# Side-chain substitutions in a nanobody against ribosomal protein mL53

The target was mL53, a protein of the large mitochondrial ribosomal subunit, from Oomycota. Its site combined helical residues near both ends of the chain with the first residue and the C-terminal loop.

Target sequence: MAARDVIRFLKKAEISFSSFDSRATGACEFYRQLNATKTKKVNPKCEVVYNVAVHGKSDPLIKLTFINDKQEKYHVPGRDVRDIFNDIEYHCSQIESDLEAQGKSMD

Starting nanobody sequence: EVQLVESGGGLVQPGGSLRLSCAASGFTVSLRDLSWVRQAPGKGLEWIGRIESEGDIYYNPSLKSLVTISRDNSKNTLYLQMNSLRAEDTATYYCARARILSYELAYWGQGTTVTVSS

Predicted complex (target, then binder):
């Protein structure tokens, strides 16, 4: 359920990779899970974008804009999708803790 | 501000039934996972069950035959129906909202007290 949980914290997700890049399997799966109809229903306001990258010019990249407007880049060549979600969830947990301290909800 | 307010507790005879309510504000109940938990006097917390945002409901196996969790999304309210009540069901009943990532219960109501006594 990682994609369901993570999309709640996002305003935008931009995933860039080449479909010919053998190191992009994790980025591709991350995009697929986040772009799924069930996932997008959880947060319809989140823009999920795939950017075509030129093969051999750049690493698979995930750029996120969080609900607190902070932006993060994750360079993910050869990274497994579970590890990608774990890295992102770390920042999400900080956002959740900050909201709890204020008595607020992202909903 | 996130708030959870339980109500519907009181004195009930053994064998009776009672429905507890948990009114939520500051968030939408259909978008979050919510739990019922109880605490008998002098005892620890006992998890009763949870309703997930997607609608799936999970119960403590030892209590499953006695309780039913439901929600009314138009009223932003969670319910706990309890049947065949016994003295050992005397407790303070809480509703609580889990953290998204750890599932730890982080937002709690003040509780409503149920006393089962003849």
């Amino acid at each position: 359920m990682a994609a369901r949980d993570v999309i709640r914290f996002l305003k935008k997700a931009e995933i860039s990779f080449s479909s010919f890049d053998s190191r992009a399997t994790g980025a591709c799966e991350f995009y697929r899970q986040l772009n799924a109809t069930k996932t997008k229903k959880v947060n319809p306001k989140c823009e999920v974008v795939y950017n075509v990258a030129v093969h051999g010019k750049s690493d698979p990249l995930i750029k996120l804009t969080f609900i607190n407007d902070k932006q993060e880049k994750y360079h993910v060549p050869g990274r497994d999708v579970r590890d990608i979600f774990n890295d992102i969830e770390y920042h999400c947990s900080q956002i959740e803790s900050d909201l709890e301290a204020q008595g607020k909800s992202m909903d | 501000e996130v708030q959870l307010v339980e109500s519907g507790g009181g004195l009930v005879q053994p064998g009776g039934s009672l429905r507890l309510s948990c009114a939520a504000s500051g968030f939408t109940v259909s978008l979050r996972d919510l739990s019922w938990v109880r605490q008998a006097p002098g005892k620890g917390l006992e998890w009763i069950g949870r309703i997930e945002s997607e609608g799936d409901i999970y119960y403590n196996p030892s209590l499953k035959s006695l309780v039913t969790i439901s929600r009314d999304n138009s009223k932003n309210t969670l319910y706990l129906q309890m049947n065949s009540l016994r003295a050992e069901d005397t407790a303070t009943y809480y509703c609580a909202r889990a953290r998204i990532l750890s599932y730890e219960l982080a937002y709690w109501g003040q509780g409503t007290t149920v006393t089962v006594s003849s």

Numbering ran sequentially along each chain, without an antibody scheme. Nothing was measured experimentally; all structures and binding effects were computational predictions.

## Variant 1

Following substitution of binder arginine 99 to glutamate, the complex showed impaired predicted binding relative to the start. This reversed a charge in CDR3, the third binding loop, but neither design could be placed reliably on the target.

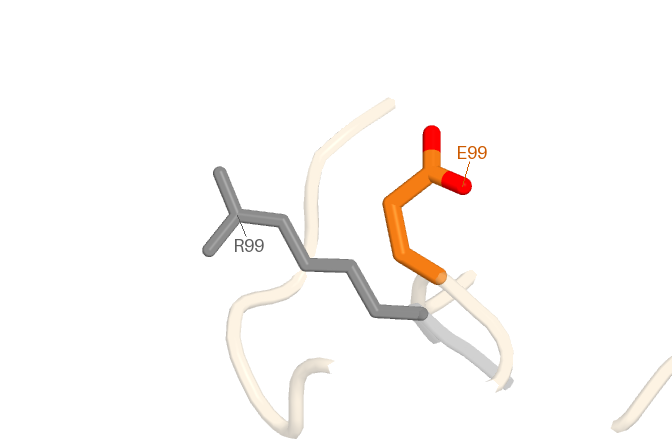
Arginine 99 to glutamate, with the old binder overlaid on the new pose, the old side chain gray, the new orange, and no target residues (otherwise blue) within range. Here and below, any dashes link polar atoms that lie close in one sampled model; the discussion ignores those that don't recur across predictions.

## Variant 2

Predicted affinity decreased after binder arginine 99 was changed to asparagine. The neutral amide also left the pose uncertain, so no contact explained the decline.

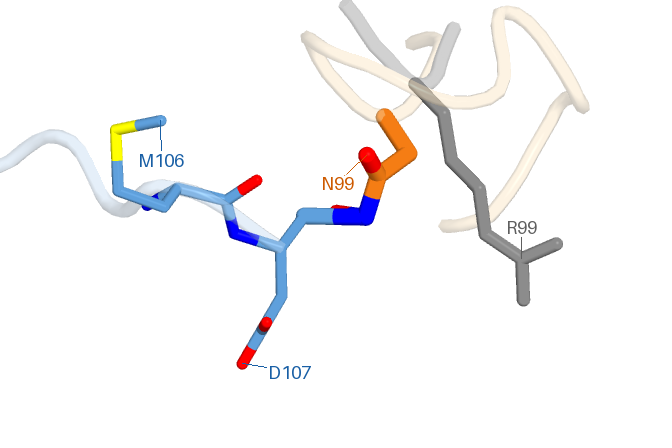
Arginine 99 to asparagine near target Met106 and Asp107, with the old binder overlaid on the new pose.

## Variant 3

Changing CDR3 arginine 97 to asparagine and isoleucine 100 to tyrosine diminished predicted affinity versus the running best. The pose remained unresolved, and the effects of lost charge and added bulk were inseparable.

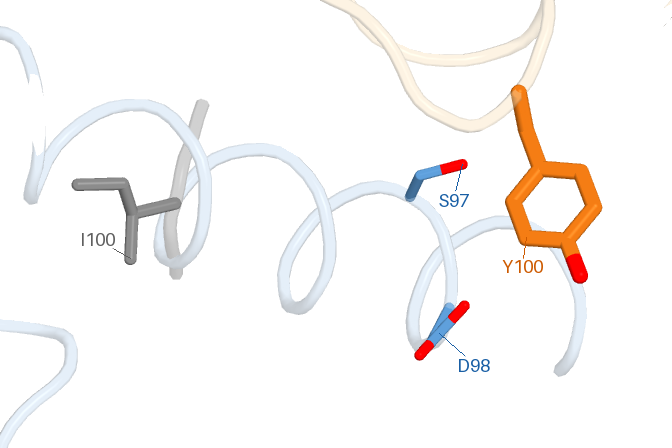
Isoleucine 100 to tyrosine near target Ser97 and Asp98, with the old binder overlaid on the new pose.

## Variant 4

Following substitution of CDR3 tyrosine 103 to isoleucine, modelled binding was impaired. Without a dependable pose, the cost of removing the aromatic ring went unexplained.

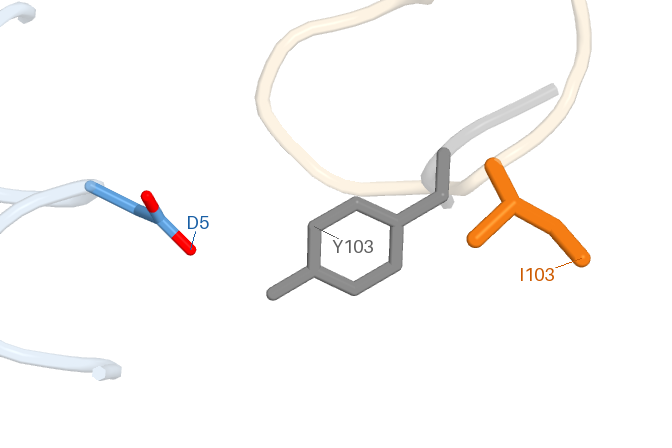
Tyrosine 103 to isoleucine near target Asp5.

## Variant 5

Predicted affinity increased greatly when CDR3 leucine 101 was changed to threonine. A well-defined pose emerged, with Thr101 nestled against target Met1, Phe9, Cys92 and Ser93. It made both backbone and side-chain hydrogen bonds to target Glu96.

Threonine offers a methyl group and a hydroxyl, which probably suited this partly polar surface better than the larger, nonpolar leucine. This variant became the running best.

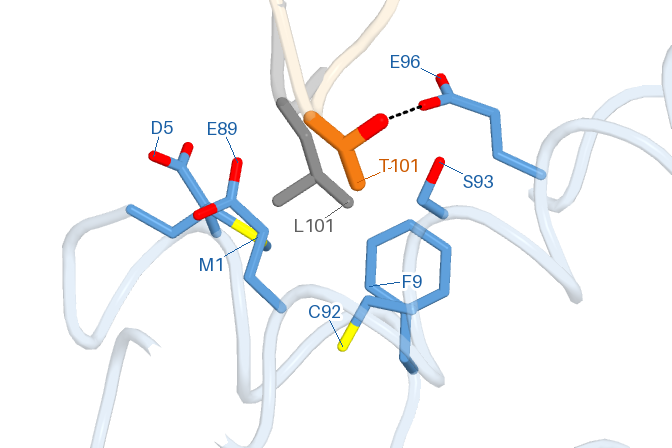
Leucine 101 to threonine among target Met1, Phe9, Cys92, Ser93 and Glu96.

## Variant 6

Changing CDR3 isoleucine 100 to phenylalanine sharply diminished predicted affinity. Ile100 had rested against target Asp5, Arg8, Phe9 and Met106, with a backbone hydrogen bond to Glu96. The variant had no reliable pose, suggesting that a rigid ring fitted poorly despite being hydrophobic.

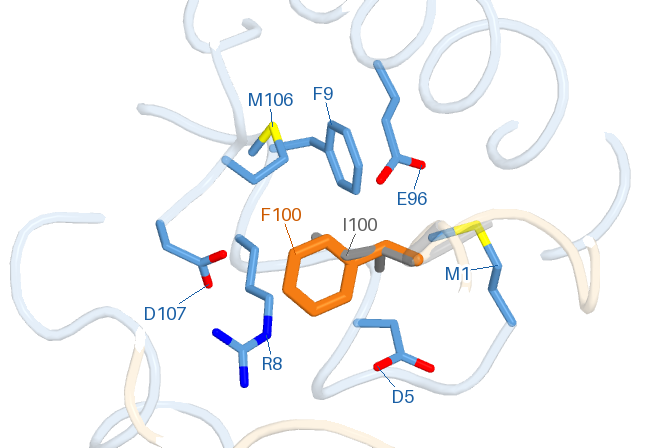
Isoleucine 100 to phenylalanine among target Asp5, Arg8, Phe9 and Met106.

## Variant 7

Following substitution of binder arginine 99 to histidine, predicted binding was severely impaired. Arg99 had formed hydrogen bonds to target Ser93 and Ser97 and salt bridges with Glu96 and Glu100. The pose became uncertain, probably because histidine, like glutamate and asparagine earlier, lacked arginine's reach and stable positive charge.

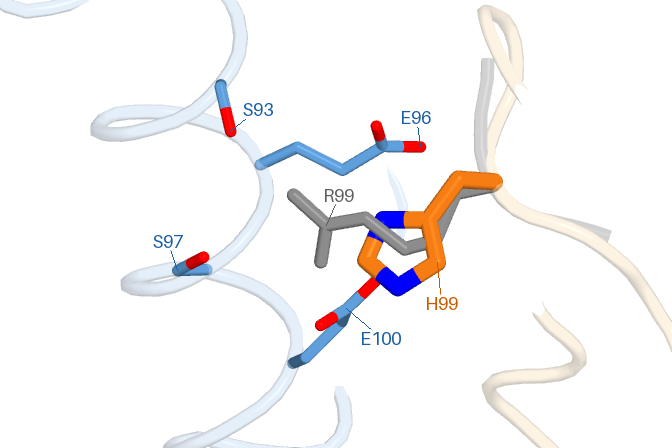
Arginine 99 to histidine, overlaid on the earlier pose, beside target Ser93, Glu96, Ser97 and Glu100.

## Variant 8

Computed affinity decreased steeply after changing CDR1 leucine 31 to aspartate and CDR3 isoleucine 100 to tyrosine. Leu31 had made a backbone hydrogen bond to target Arg8, but the variant could not be placed with confidence. Crowding at binder position 100 would agree with variant 6, although the aspartate may also have contributed.

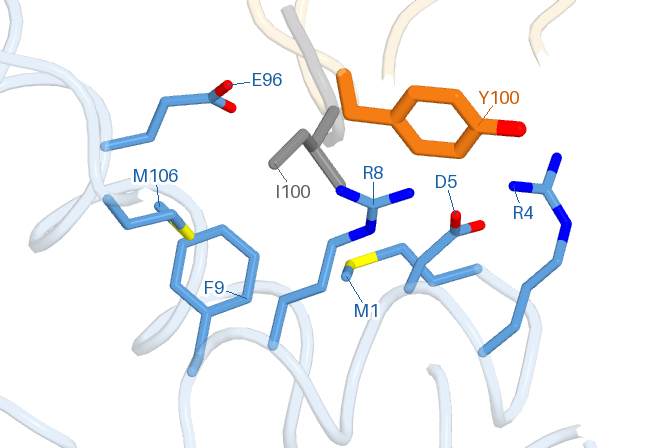
Isoleucine 100 to tyrosine, overlaid on the earlier pose, among target Asp5, Arg8, Phe9 and Met106.

## Variant 9

Changing CDR2 glutamate 52 to aspartate and CDR3 tyrosine 103 to lysine greatly improved predicted affinity over the running best. Neither position had held a lasting target contact; Asp52 still made none, and Lys103 lay near the similarly charged target Arg4. Elsewhere, binder Arg32 exchanged a salt bridge with target Glu96 for a hydrogen bond to Ser105. These contacts did not explain so large a gain. Both substitutions were carried forward.

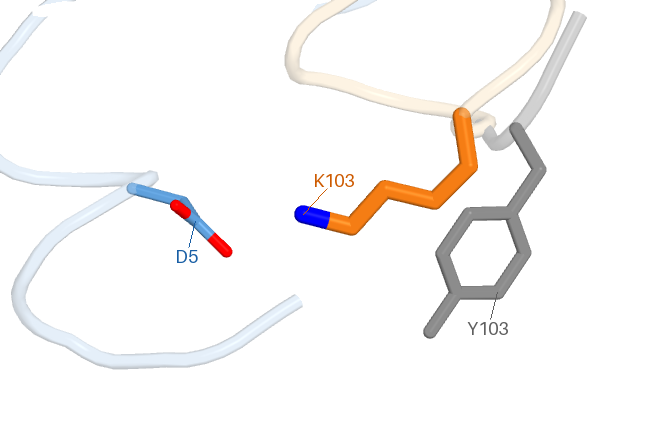
Tyrosine 103 to lysine near target Asp5.

## Variant 10

Following substitution of CDR1 glycine 26 to phenylalanine, the complex showed weaker predicted binding. Glycine had only grazed target Ser105, and the ring merely brushed Ser105 and Asp107. The loop may have lost backbone freedom without gaining useful packing.

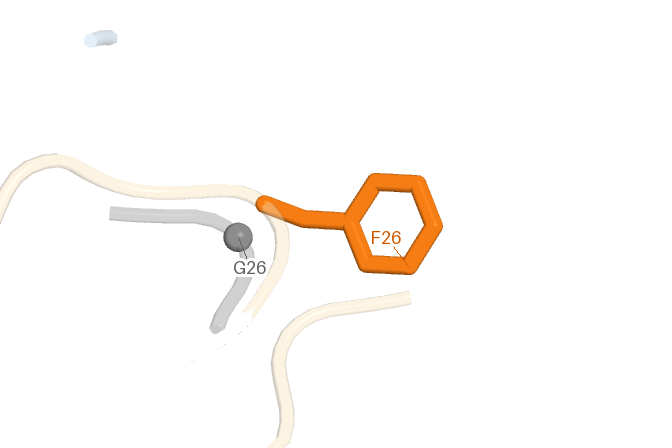
Glycine 26 to phenylalanine, with no target residue close enough to draw.

## Variant 11

Modelled affinity decreased after changing CDR1 aspartate 33 to tyrosine and CDR3 alanine 98 to serine. Neither position engaged the target consistently before or after, so contacts offered no explanation.

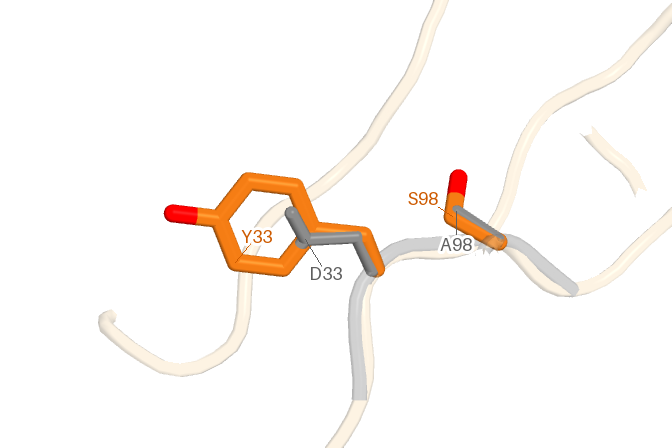
Aspartate 33 to tyrosine and alanine 98 to serine, with no target residue within range.

## Variant 12

Changing CDR2 glutamate 54 to aspartate and CDR3 arginine 97 to tyrosine greatly diminished predicted affinity. The shorter Asp54 lost a salt bridge to target Arg4, and Tyr97 lost a hydrogen bond to target Ser105. Binder Arg32 also lost its bridge to target Asp107. New salt bridges elsewhere, to target Arg4 and Asp5, apparently did not compensate.

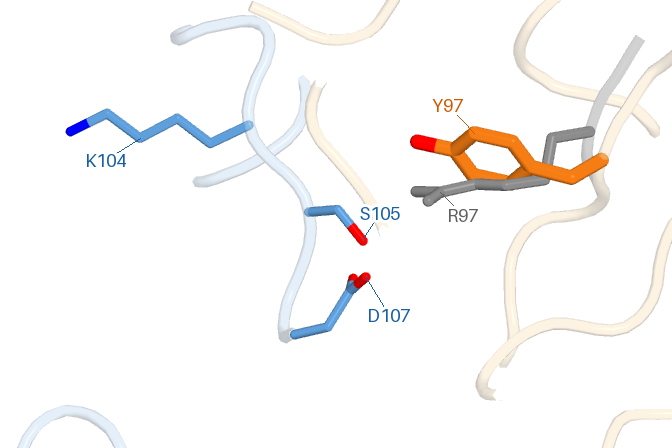
Arginine 97 to tyrosine beside target Lys104, Ser105 and Asp107.

## Variant 13

Following substitution of binder leucine 31 to phenylalanine and glutamate 54 to arginine, predicted binding was impaired. Phe31 kept the backbone hydrogen bond to target Arg8 but lost leucine's contact with Asp107. The charge reversal removed the salt bridge to target Arg4. Either loss could have mattered.

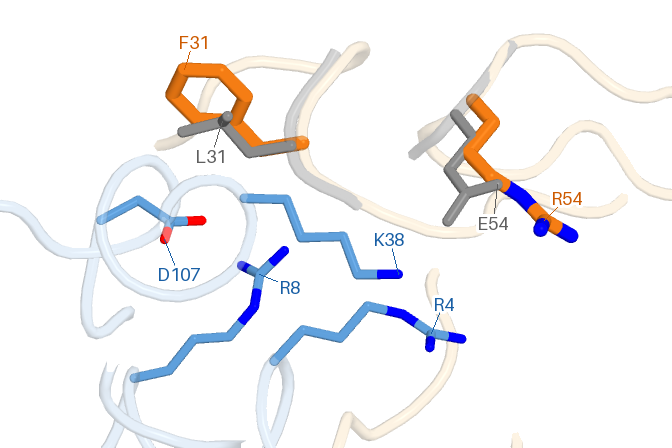
Leucine 31 to phenylalanine and glutamate 54 to arginine, with target Arg4, Arg8, Lys38 and Asp107.

## Variant 14

Predicted affinity increased when CDR1 arginine 32 was changed to tryptophan. Arg32 had made a hydrogen bond to target Ser105 and a salt bridge to Asp107, but sat near the target's positive Arg8. Trp32 instead lay against target Arg8, Met106 and Asp107 and hydrogen-bonded to Asp107. The neutral indole probably relieved repulsion while adding contact surface. This variant became the running best.

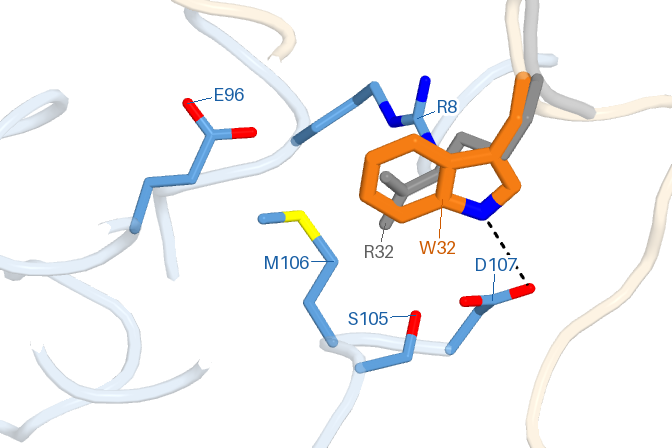
Arginine 32 to tryptophan among target Arg8, Ser105, Met106 and Asp107.

## Variant 15

Changing binder arginine 97 to lysine sharply diminished computed affinity. Lysine retained the charge and the hydrogen bond to target Ser105, but binder Arg99 lost its salt bridge to target Glu96. Although bridges appeared to target Lys38 and Asp5, the result suggested that arginine's broader guanidinium group helped position CDR3.

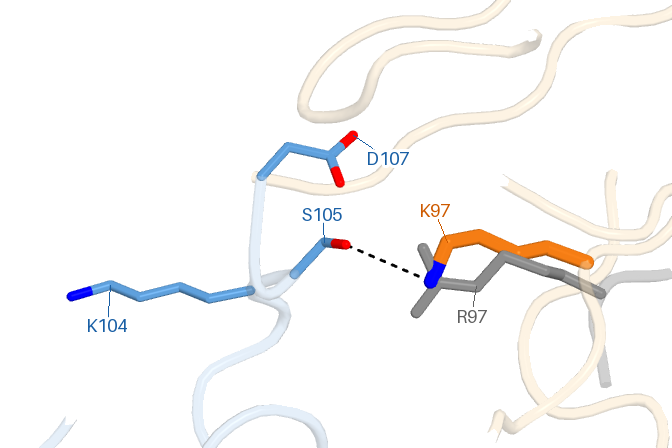
Arginine 97 to lysine beside target Lys104, Ser105 and Asp107.

## Variant 16

Following substitution of CDR1 threonine 28 to serine and tryptophan 32 to arginine, predicted binding was much impaired. Ser28 lost the backbone hydrogen bond to target Asp107. Arg32 formed salt bridges with target Glu96 and Asp107 but again brought positive charge near Arg8. This agreed with variant 14, though the serine may have added to the cost.

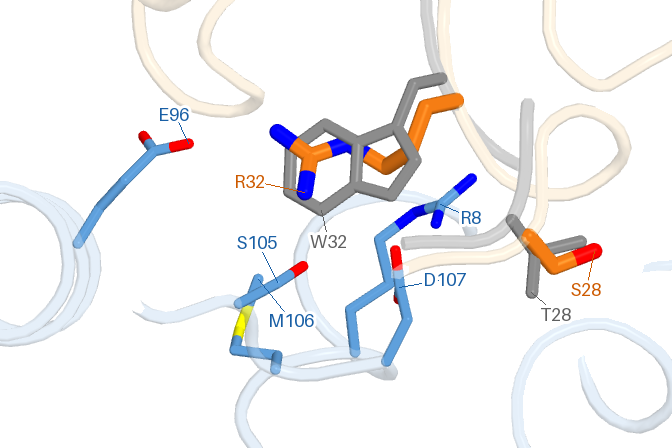
Threonine 28 to serine and tryptophan 32 to arginine, with target Arg8, Glu96 and Asp107.

## Variant 17

Modelled affinity decreased greatly after changing CDR3 arginine 97 to tyrosine and tyrosine 107 to threonine. Binder Tyr107 had lain against target Glu100 and Gly103 and hydrogen-bonded to the Lys104 backbone, while binder Arg97 had bonded to target Ser105. Neither replacement kept a stable contact, which probably loosened the hold on the target's terminal loop despite new CDR1 contacts there.

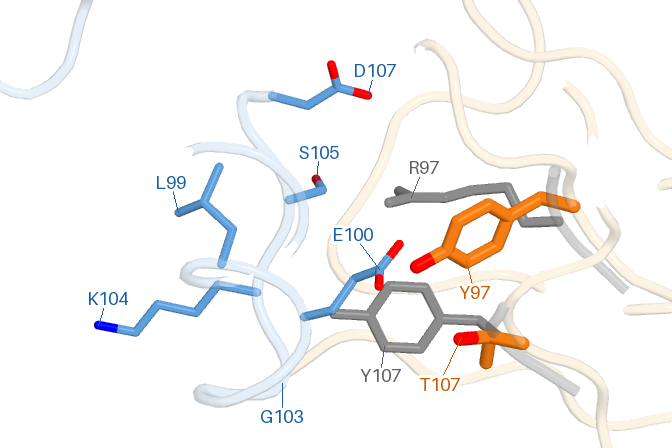
Arginine 97 to tyrosine and tyrosine 107 to threonine, with target Glu100, Gly103, Lys104 and Ser105.

## Variant 18

Changing CDR2 serine 53 to valine left predicted affinity about the same. Neither residue contacted the target persistently, which may explain the tolerance. The substitution was not carried forward.

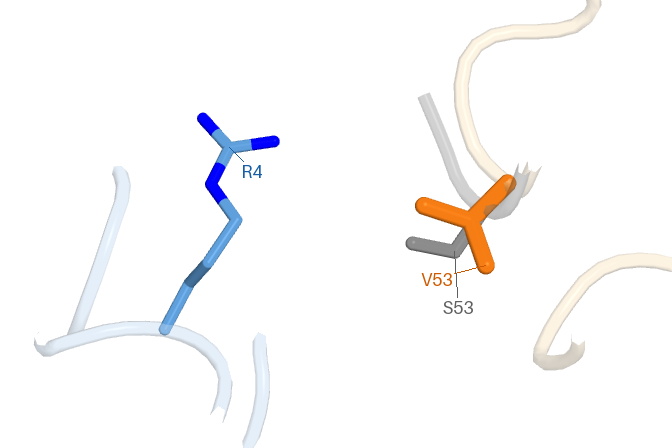
Serine 53 to valine near target Arg4.

## Variant 19

Following substitution of CDR1 phenylalanine 27 to histidine, predicted binding was impaired. Both rings only skimmed target Ser105 and Asp107. However, binder Arg99 lost its salt bridge to target Glu96, and binder Tyr107 its contact with target Gly103, suggesting that the more polar ring acted indirectly.

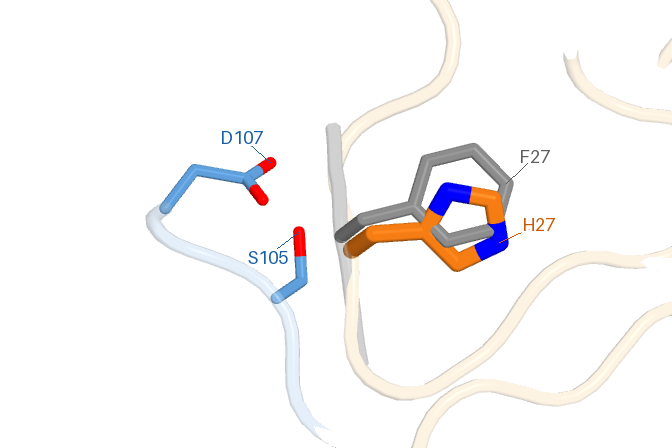
Phenylalanine 27 to histidine near target Ser105 and Asp107.

## What the predictions favored

Variant 14 was the overall best, with a confidently modelled interface and far better predicted binding than the start. It carried arginine 32 to tryptophan, glutamate 52 to aspartate, leucine 101 to threonine and tyrosine 103 to lysine.

Final sequence: EVQLVESGGGLVQPGGSLRLSCAASGFTVSLWDLSWVRQAPGKGLEWIGRIDSEGDIYYNPSLKSLVTISRDNSKNTLYLQMNSLRAEDTATYYCARARITSKELAYWGQGTTVTVSS

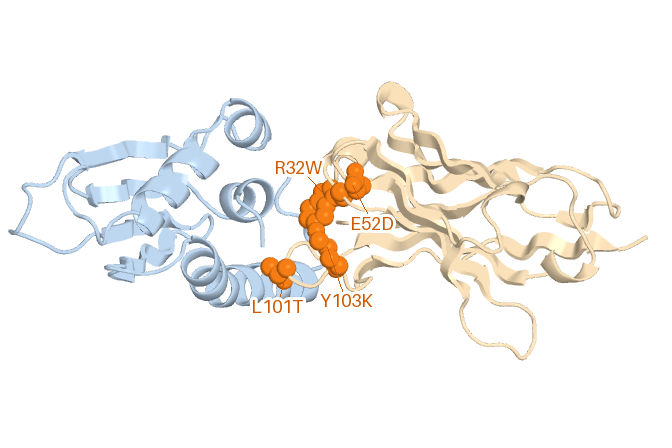
The final complex, with the target pale blue, the binder pale orange and side chains differing from the start as orange spheres.

The predictions favored an interface centered on CDR3: a long, positive Arg99 facing target Glu96 and Glu100, a branched aliphatic Ile100 against target Phe9 and Met106, and a small, hydroxyl-bearing Thr101 bonded to target Glu96. The target's terminal loop was held by the binder's aromatic Trp32 and Tyr107 and hydrogen-bonding Arg97, alongside Val2, Thr28 and Leu31. Binder Asp52 and Lys103 were favored as a pair, for unclear reasons.

On the binder, the predictions argued against aromatic rings at position 100, leucine at 101, positive charge at 32, and replacing Gly26 or Phe27 despite their slight contacts. They also disfavored every replacement tried for Arg99 or Arg97, even the charge-preserving lysine at 97.